Q: What surface does this nanobody cover on its target, a DUF3847 domain-containing protein from Bacillota?

The target sequence is: MDKRQELLEKLDILVQEIEKAKKIVDDEKKQYLNNYENRIEVIIKKLREGTLPTFKGGLIGTMRGISEYDTLASIKELYDAASDVDLFYIKECQKW

The starting nanobody is: EVQLVESGGGLVQAGGSLRLSCVASGITIGDNMLAWYRQPPGNERDWVATILGDRTAYADSVKGRFTVSRDNAKNTLYLQMNSLEPEDTATYYCWDADGDIWGQGTLVTVSS

Predicted complex (target, then binder):
Amino acid sequence: MDKRQELLEKLDILVQEIEKAKKIVDDEKKQYLNNYENRIEVIIKKLREGTLPTFKGGLIGTMRGISEYDTLASIKELYDAASDVDLFYIKECQKW
Amino acid sequence: EVQLVESGGGLVQAGGSLRLSCVASGITIGDNMLAWYRQPPGNERDWVATILGDRTAYADSVKGRFTVSRDNAKNTLYLQMNSLEPEDTATYYCWDADGDIWGQGTLVTVSS
């Protein structure tokens, strides 16, 4: 229970960092981030509903989500928020 | 064609150290999410440590004693294990989460 809430809080921080990044990148990257955010919102919804399947390893695939563009991977707060989700997930959520 | 091969396991006395290696071939490990798992005798496979880009995470039971790292030039993942305890006895596996590829495992036995 506490782990689910902690994961939701990390996902909320990630969404906030995506919104910040959208304000400073070009339209191509903004569109990419919109799509990424939509996928994260689906995960948040399933997590709240208790219907999220268990995955081995990372939940959101930080490398496949952020590192598509070097510019996005260089935004430290965004990268940290994304990797915090995946690192927390593998450590705490494999056995809940 | 794609392989992860662990090595460096063996018998060590409690308090000792070992360094495990996991050499990848057929795939560039780069910034992939890579992990070490271990399977103690008669038990399930448990997560030990993960590296993702420059970030790391550790199971509570090994934090402060184990260090995961990688050398991209050698396409190799490492696990430095210090202050070993008998409870660390297990077969250790490396895993590439992005490719869903496991190594064959290397046995670590810690004697008291």

A: It covers a helical face carrying the target's Leu87 and Ile90, bordered by the charged Asp84, Asp86 and Lys91, and a neighboring glycine-rich loop that leads to Met63. Numbering is sequential along each chain and follows no antibody scheme. All structures and binding effects described here are computed, and none is measured.

Q: The first variant changes the binder's aspartate 98 to tyrosine and glycine 99 to aspartate, both in CDR3. How does it fare?

A: It ranks higher and becomes the template, the design on which further changes are made. Asp98 only grazes the target's Met63, whereas Tyr98 lies against Gly61, Met63 and Arg64, with a backbone hydrogen bond to Arg64 and a hydrogen bond to Asp86. Asp99 adds a salt bridge to Arg64 where glycine has no steady partner. The pose also shifts, and neither change can be credited alone.

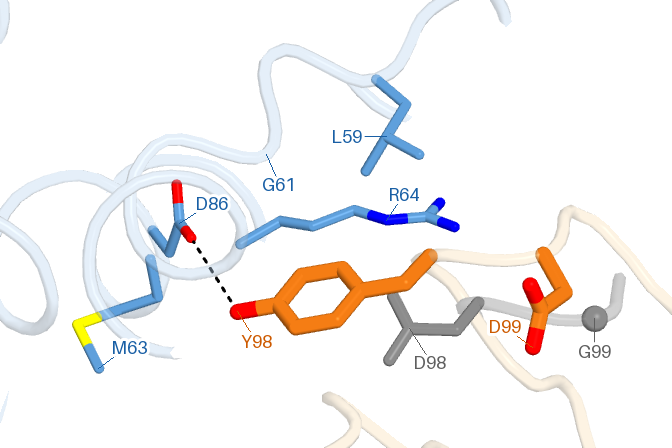
Aspartate 98 to tyrosine and glycine 99 to aspartate near target Arg64 and Asp86, with old side chains gray, new ones orange and target residues blue. Here and below, any dashes link polar atoms that lie close in one sampled model; the text goes by what most predictions agree on, which may be fewer bonds.

Q: What about threonine 50 to leucine with leucine 52 to threonine, in CDR2?

A: The calculation disfavors the pair. Leu50 reaches the target's Leu87 as well as Ile90, but Thr52 gives up leucine's contacts with Met63 and Ser83 while hydrogen bonding to Tyr79. The new polar bonds may not repay the lost packing.

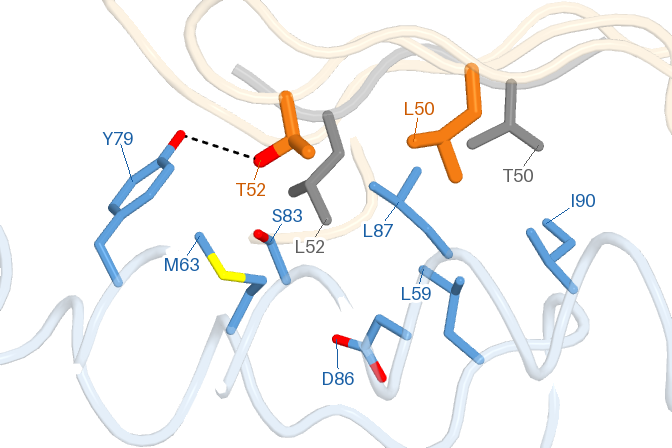
Leucine 52 to threonine and threonine 50 to leucine, near target Tyr79, Leu87 and Ile90.

Q: And methionine 33 to arginine in CDR1, with glycine 53 to proline and tyrosine 58 to glycine in CDR2?

A: This ranks far lower, with no reliable placement on the target. In the template, Met33 rests on the target's Asp86 and Ile90, Gly53 brushes Tyr79, and Tyr58 has a backbone hydrogen bond to Lys91. A charge beside Ile90 could be costly, as could altered backbone flexibility.

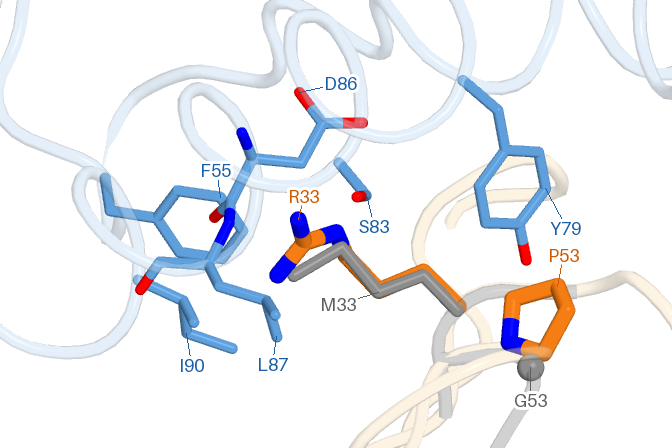
Methionine 33 to arginine and glycine 53 to proline, laid onto the template's pose near target Tyr79, Asp86 and Ile90.

Q: Suppose CDR3 takes alanine 97 to glycine and tyrosine 98 to arginine?

A: That variant ranks lower. Gly97 loses only a faint contact with the target's Leu59. Arg98 keeps the backbone bond to the target's Arg64 but loses the ring's packing and the bond to Asp86, and the binder's Asp99 loses its salt bridge. Arginine is plausibly a poor neighbor for another arginine.

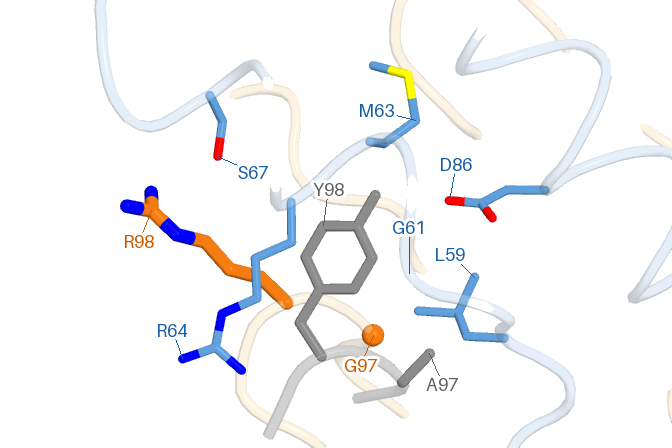
Tyrosine 98 to arginine and alanine 97 to glycine, near target Leu59, Arg64 and Asp86.

Q: How do aspartate 31 to asparagine, in CDR1, and alanine 97 to glutamate do?

A: They are predicted to be damaging. Asn31 drops a marginal contact with the target's Ser67. Glu97 forms a salt bridge with the target's Arg64 but also approaches the negative Asp86. Repulsion there may offset the gain, and the shifted pose loses contacts with the target's Lys91 and Gln94.

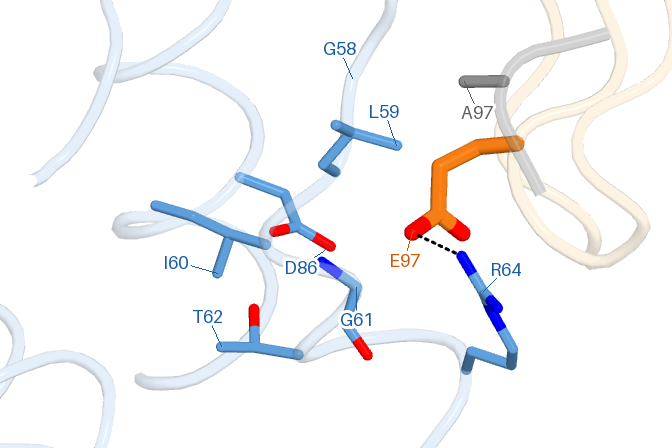
Alanine 97 to glutamate, near target Arg64 and Asp86.

Q: What of alanine 35 to serine in CDR1, plus leucine 52 to asparagine and glycine 53 to serine?

A: The calculation strongly disfavors them and finds no dependable pose. Ala35 and Gly53 only skim the target, while Leu52 sits against its Met63, Ser83 and Leu87. Making that leucine polar is a likely cause, though it is not isolated.

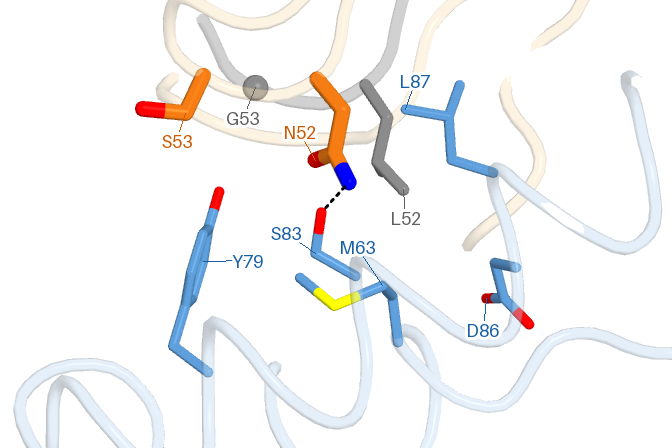
Leucine 52 to asparagine and glycine 53 to serine, near target Met63, Tyr79 and Leu87.

Q: And leucine 52 to tyrosine with glycine 53 to proline?

A: This ranks far lower, and its placement is uncertain. Tyrosine may be too bulky for leucine's place by the target's Met63 and Leu87, or proline may distort CDR2.

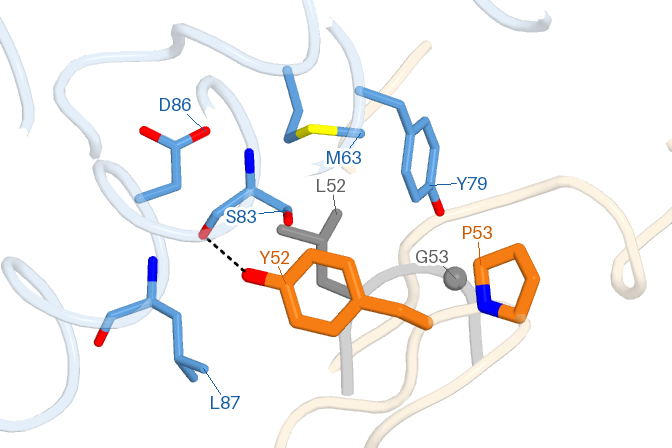
Leucine 52 to tyrosine and glycine 53 to proline, near target Met63, Tyr79 and Leu87.

Q: What happens with glycine 53 to leucine and tyrosine 98 to valine?

A: They are predicted to be very damaging, leaving no trustworthy pose. Valine lacks both the ring that Tyr98 lays on the target and the hydroxyl that can reach its Asp86. That may explain the drop, but leucine's share is unknown.

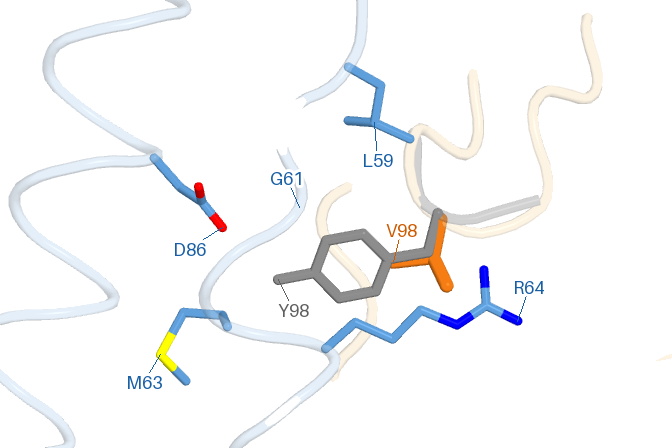
Tyrosine 98 to valine, laid onto the template's pose near target Met63, Arg64 and Asp86.

Q: How about alanine 35 to tyrosine, alanine 57 to methionine and tryptophan 95 to tyrosine, one in each CDR?

A: The variant ranks far lower and cannot be placed reliably. In the template, Ala35 just reaches the target's Ile90, Ala57 skims Leu87 and Lys91, and Trp95 leans on Phe55. Enlarging both alanines could crowd the helix, but the three effects cannot be separated.

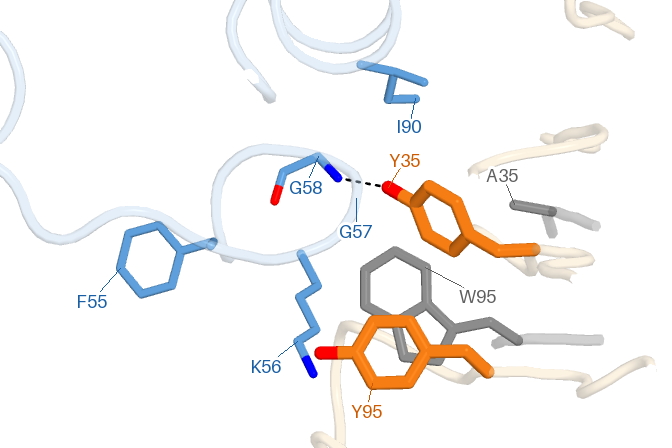
Tryptophan 95 to tyrosine and alanine 35 to tyrosine, near target Phe55 and Ile90.

Q: And methionine 33 to phenylalanine, tyrosine 98 to aspartate and aspartate 99 to asparagine?

A: That set is disfavored. Phe33 keeps methionine's contacts and adds the target's Gly58. Asp98 takes over the salt bridge to the target's Arg64, which neutral Asn99 abandons, but tyrosine's packing and its bond to Asp86 disappear. Charge pairing at 98 seems not to replace the ring.

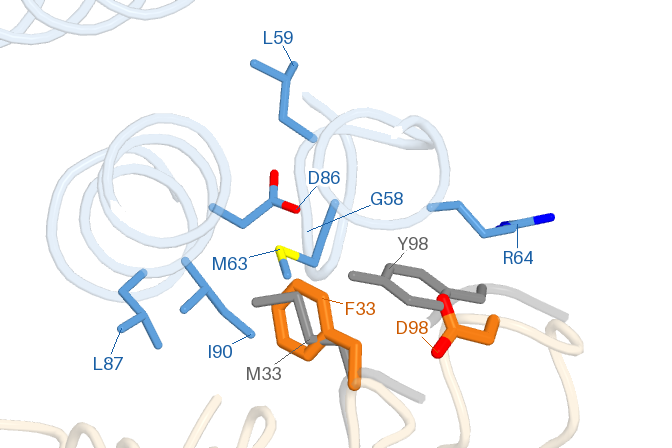
Methionine 33 to phenylalanine and tyrosine 98 to aspartate, near target Gly58, Arg64 and Ile90.

Q: What follows from leucine 52 to proline, tyrosine 58 to leucine and alanine 97 to glycine?

A: They rank far lower, without a credible pose. Proline would probably sacrifice Leu52's packing and constrain the loop. The other changes might disturb the backbone bond to the target's Lys91 and the light contact with its Leu59.

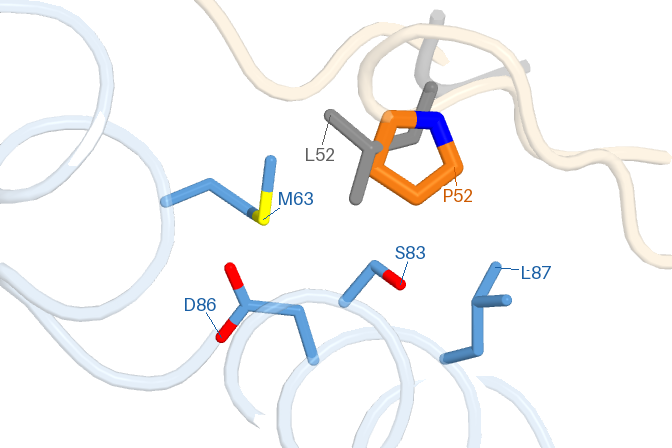
Leucine 52 to proline, near target Met63, Ser83 and Leu87.

Q: What about glycine 53 to tyrosine with tryptophan 95 to tyrosine?

A: The calculation favors this variant, and it becomes the template. Where glycine offers almost nothing, Tyr53 meets the target's Met63 and hydrogen bonds to Ser67. Tyr95 keeps the contact with the target's Phe55 and adds a bond to the backbone of Gly57. Backbone bonds from the binder's Tyr58 and Tyr98 are lost, but each new tyrosine combines packing with a polar bond, which may outweigh that. Tyr95 now looks an unlikely sole cause of the earlier drop.

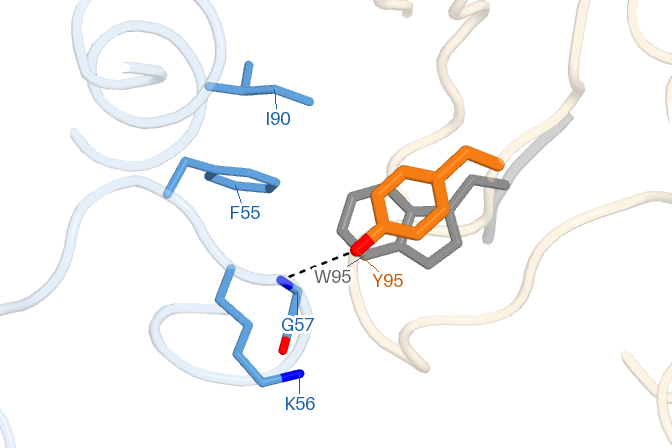
Tryptophan 95 to tyrosine, near target Phe55 and Gly57.

Q: On that template, how do alanine 57 to isoleucine and tyrosine 98 to threonine fare?

A: They are strongly disfavored, and no reliable pose emerges. Threonine is probably too short to span the target's Gly61, Arg64 and Asp86 as Tyr98 does. Isoleucine may also fit poorly where alanine grazes the target's Lys91.

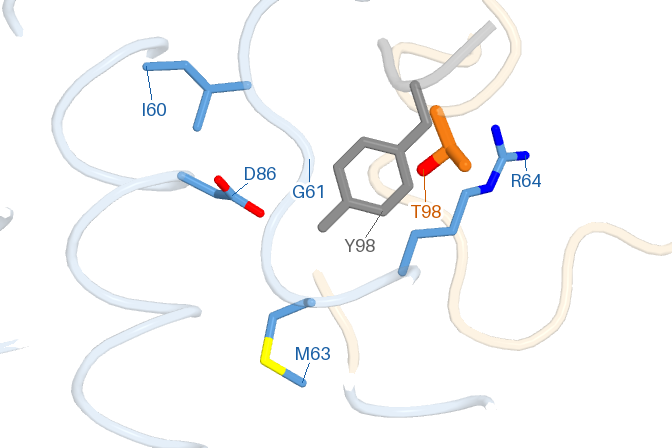
Tyrosine 98 to threonine, laid onto the template's pose near target Gly61, Arg64 and Asp86.

Q: And tyrosine 53 to phenylalanine, alanine 97 to methionine and tyrosine 98 to serine?

A: This ranks far lower, with its position unresolved. Phe53 lacks the hydroxyl for the target's Ser67, and Ser98 lacks the ring. Met97 adds bulk where alanine's backbone now bonds to that of the target's Gly58. Any of these could contribute.

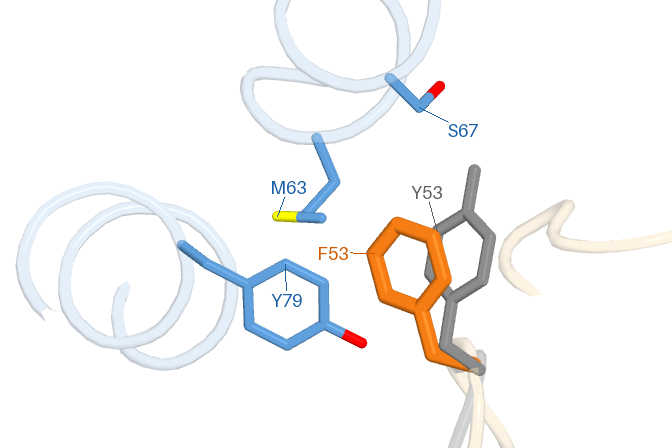
Tyrosine 53 to phenylalanine, laid onto the template's pose near target Met63, Ser67 and Tyr79.

Q: What of asparagine 32 to lysine, in CDR1, with alanine 97 to leucine?

A: The pair is predicted to be severely damaging, and the pose is undetermined. Asn32 hydrogen bonds to the target's Arg64, which lysine could repel. Leucine might obstruct the close backbone approach to the target's Gly58.

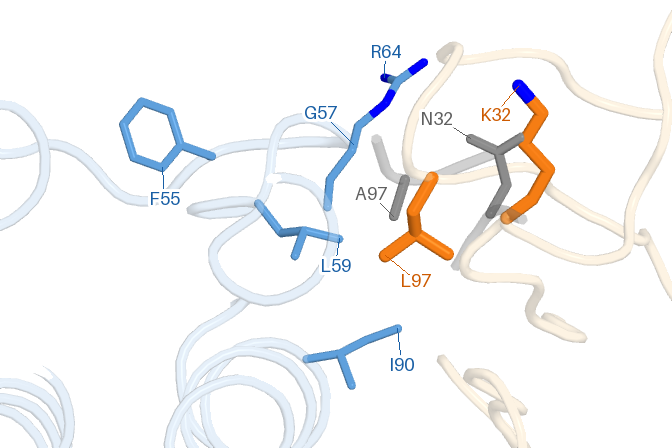
Alanine 97 to leucine and asparagine 32 to lysine, near target Leu59 and Arg64.

Q: How about threonine 50 to serine with aspartate 100 to glutamine, in CDR3?

A: These modest changes rank far lower and yield no dependable pose. Serine lacks the methyl group of Thr50, which rests on the target's Ile90. Glutamine cannot keep Asp100's salt bridge to the target's Lys56. Either loss might matter.

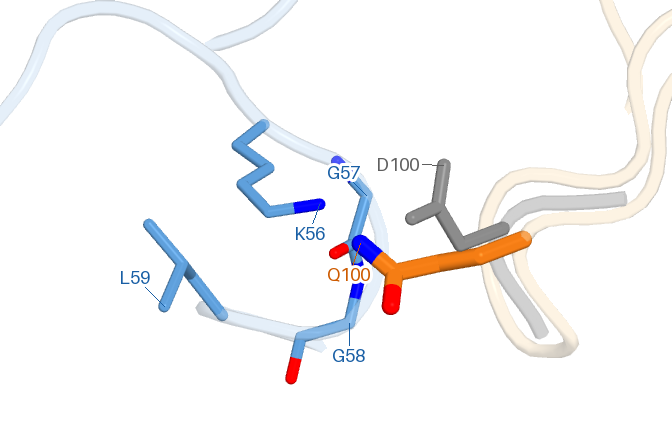
Aspartate 100 to glutamine, laid onto the template's pose near target Lys56 and Gly57.

Q: And tyrosine 95 to arginine with aspartate 99 to glutamate?

A: The calculation disfavors them. Glu99 preserves the salt bridge to the target's Arg64, but Arg95 merely brushes Lys56, giving up Phe55 and the bond to Gly57. That points toward the lost tyrosine, although contacts elsewhere also change.

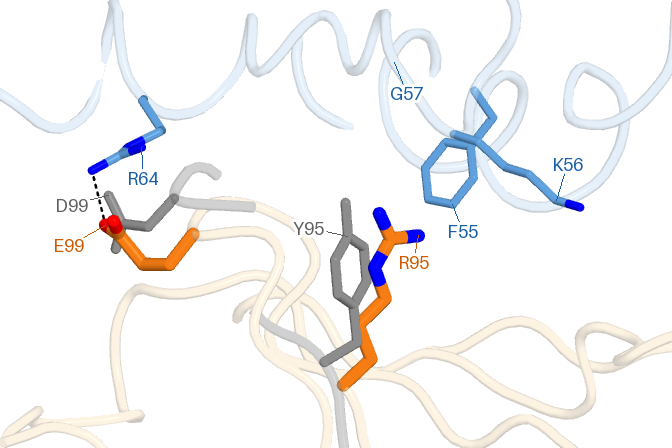
Tyrosine 95 to arginine and aspartate 99 to glutamate, near target Phe55, Lys56 and Arg64.

Q: What happens with aspartate 31 to arginine, asparagine 32 to threonine and alanine 57 to valine?

A: They are predicted to be advantageous, and all three enter the template. Unlike Asp31, which has no steady partner, Arg31 hydrogen bonds to the backbone of the target's Ser67. Thr32 preserves the bond to the target's Arg64, and Val57 turns a glancing contact with its Lys91 into real packing. The gain could come from any or all of them.

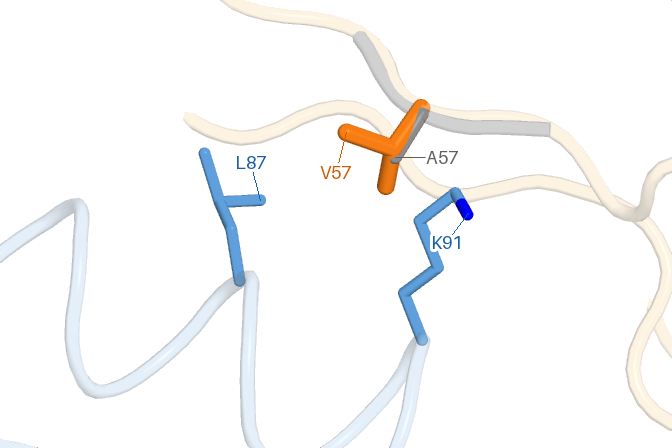
Alanine 57 to valine, near target Leu87 and Lys91.

Q: And threonine 50 to methionine with tyrosine 53 to phenylalanine?

A: That variant ranks far lower. Met50 adds the target's Leu87 to the Ile90 contact. Phe53 still lies against the target's Met63, Ser67 and Tyr79 but loses the hydrogen bond to Ser67. That loss may contribute, yet the contacts do not explain so large a drop.

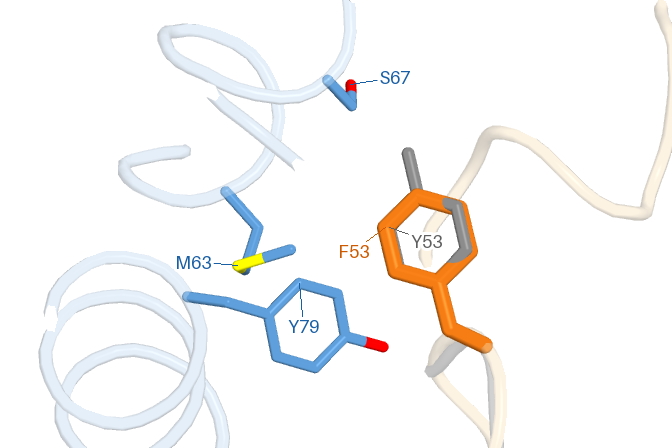
Tyrosine 53 to phenylalanine, near target Met63, Ser67 and Tyr79.

Q: Which design ranks highest overall?

A: The template carrying Arg31, Thr32, Tyr53, Val57, Tyr95, Tyr98 and Asp99. It ranks far higher than the starting nanobody, and its interface is predicted with confidence.

Its sequence is: EVQLVESGGGLVQAGGSLRLSCVASGITIGRTMLAWYRQPPGNERDWVATILYDRTVYADSVKGRFTVSRDNAKNTLYLQMNSLEPEDTATYYCYDAYDDIWGQGTLVTVSS

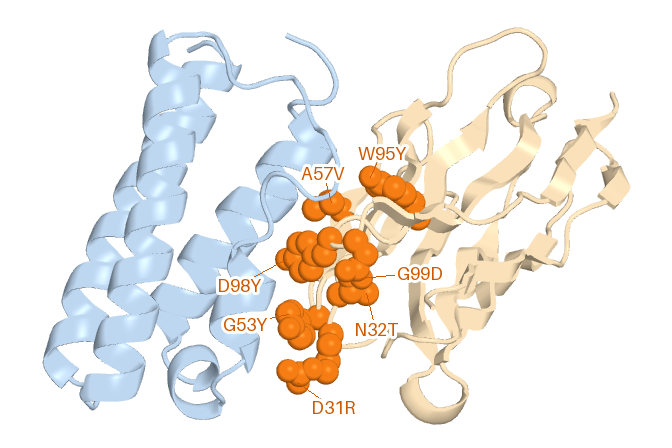
The whole final complex, with the target pale blue, the binder pale orange and side chains that differ from the start as orange spheres.

Q: So what does this target want from a binder?

A: The predictions favor a largely nonpolar center, with the binder's Met33, Trp47, Thr50 and Leu52 covering the target's Leu87 and Ile90, and Val57 against its Lys91. Around this they favor tyrosines that both pack and hydrogen bond: Tyr53 by the target's Met63 and Ser67, Tyr95 by its Phe55 and Gly57, and Tyr98 by its Arg64 and Asp86. Polar partners complete the interface, with the binder's Thr32 and Asp99 meeting the target's Arg64, Arg55 pairing with its Asp84, and Arg31 reaching its Ser67 backbone.

The predictions disfavor every variant that replaces the binder's Thr50, Leu52, Ala97 or Tyr98, or puts proline in CDR2. They also suggest avoiding like charges beside the target's Arg64 and Asp86. Because the changes all come in groups, these preferences at single positions remain inferences.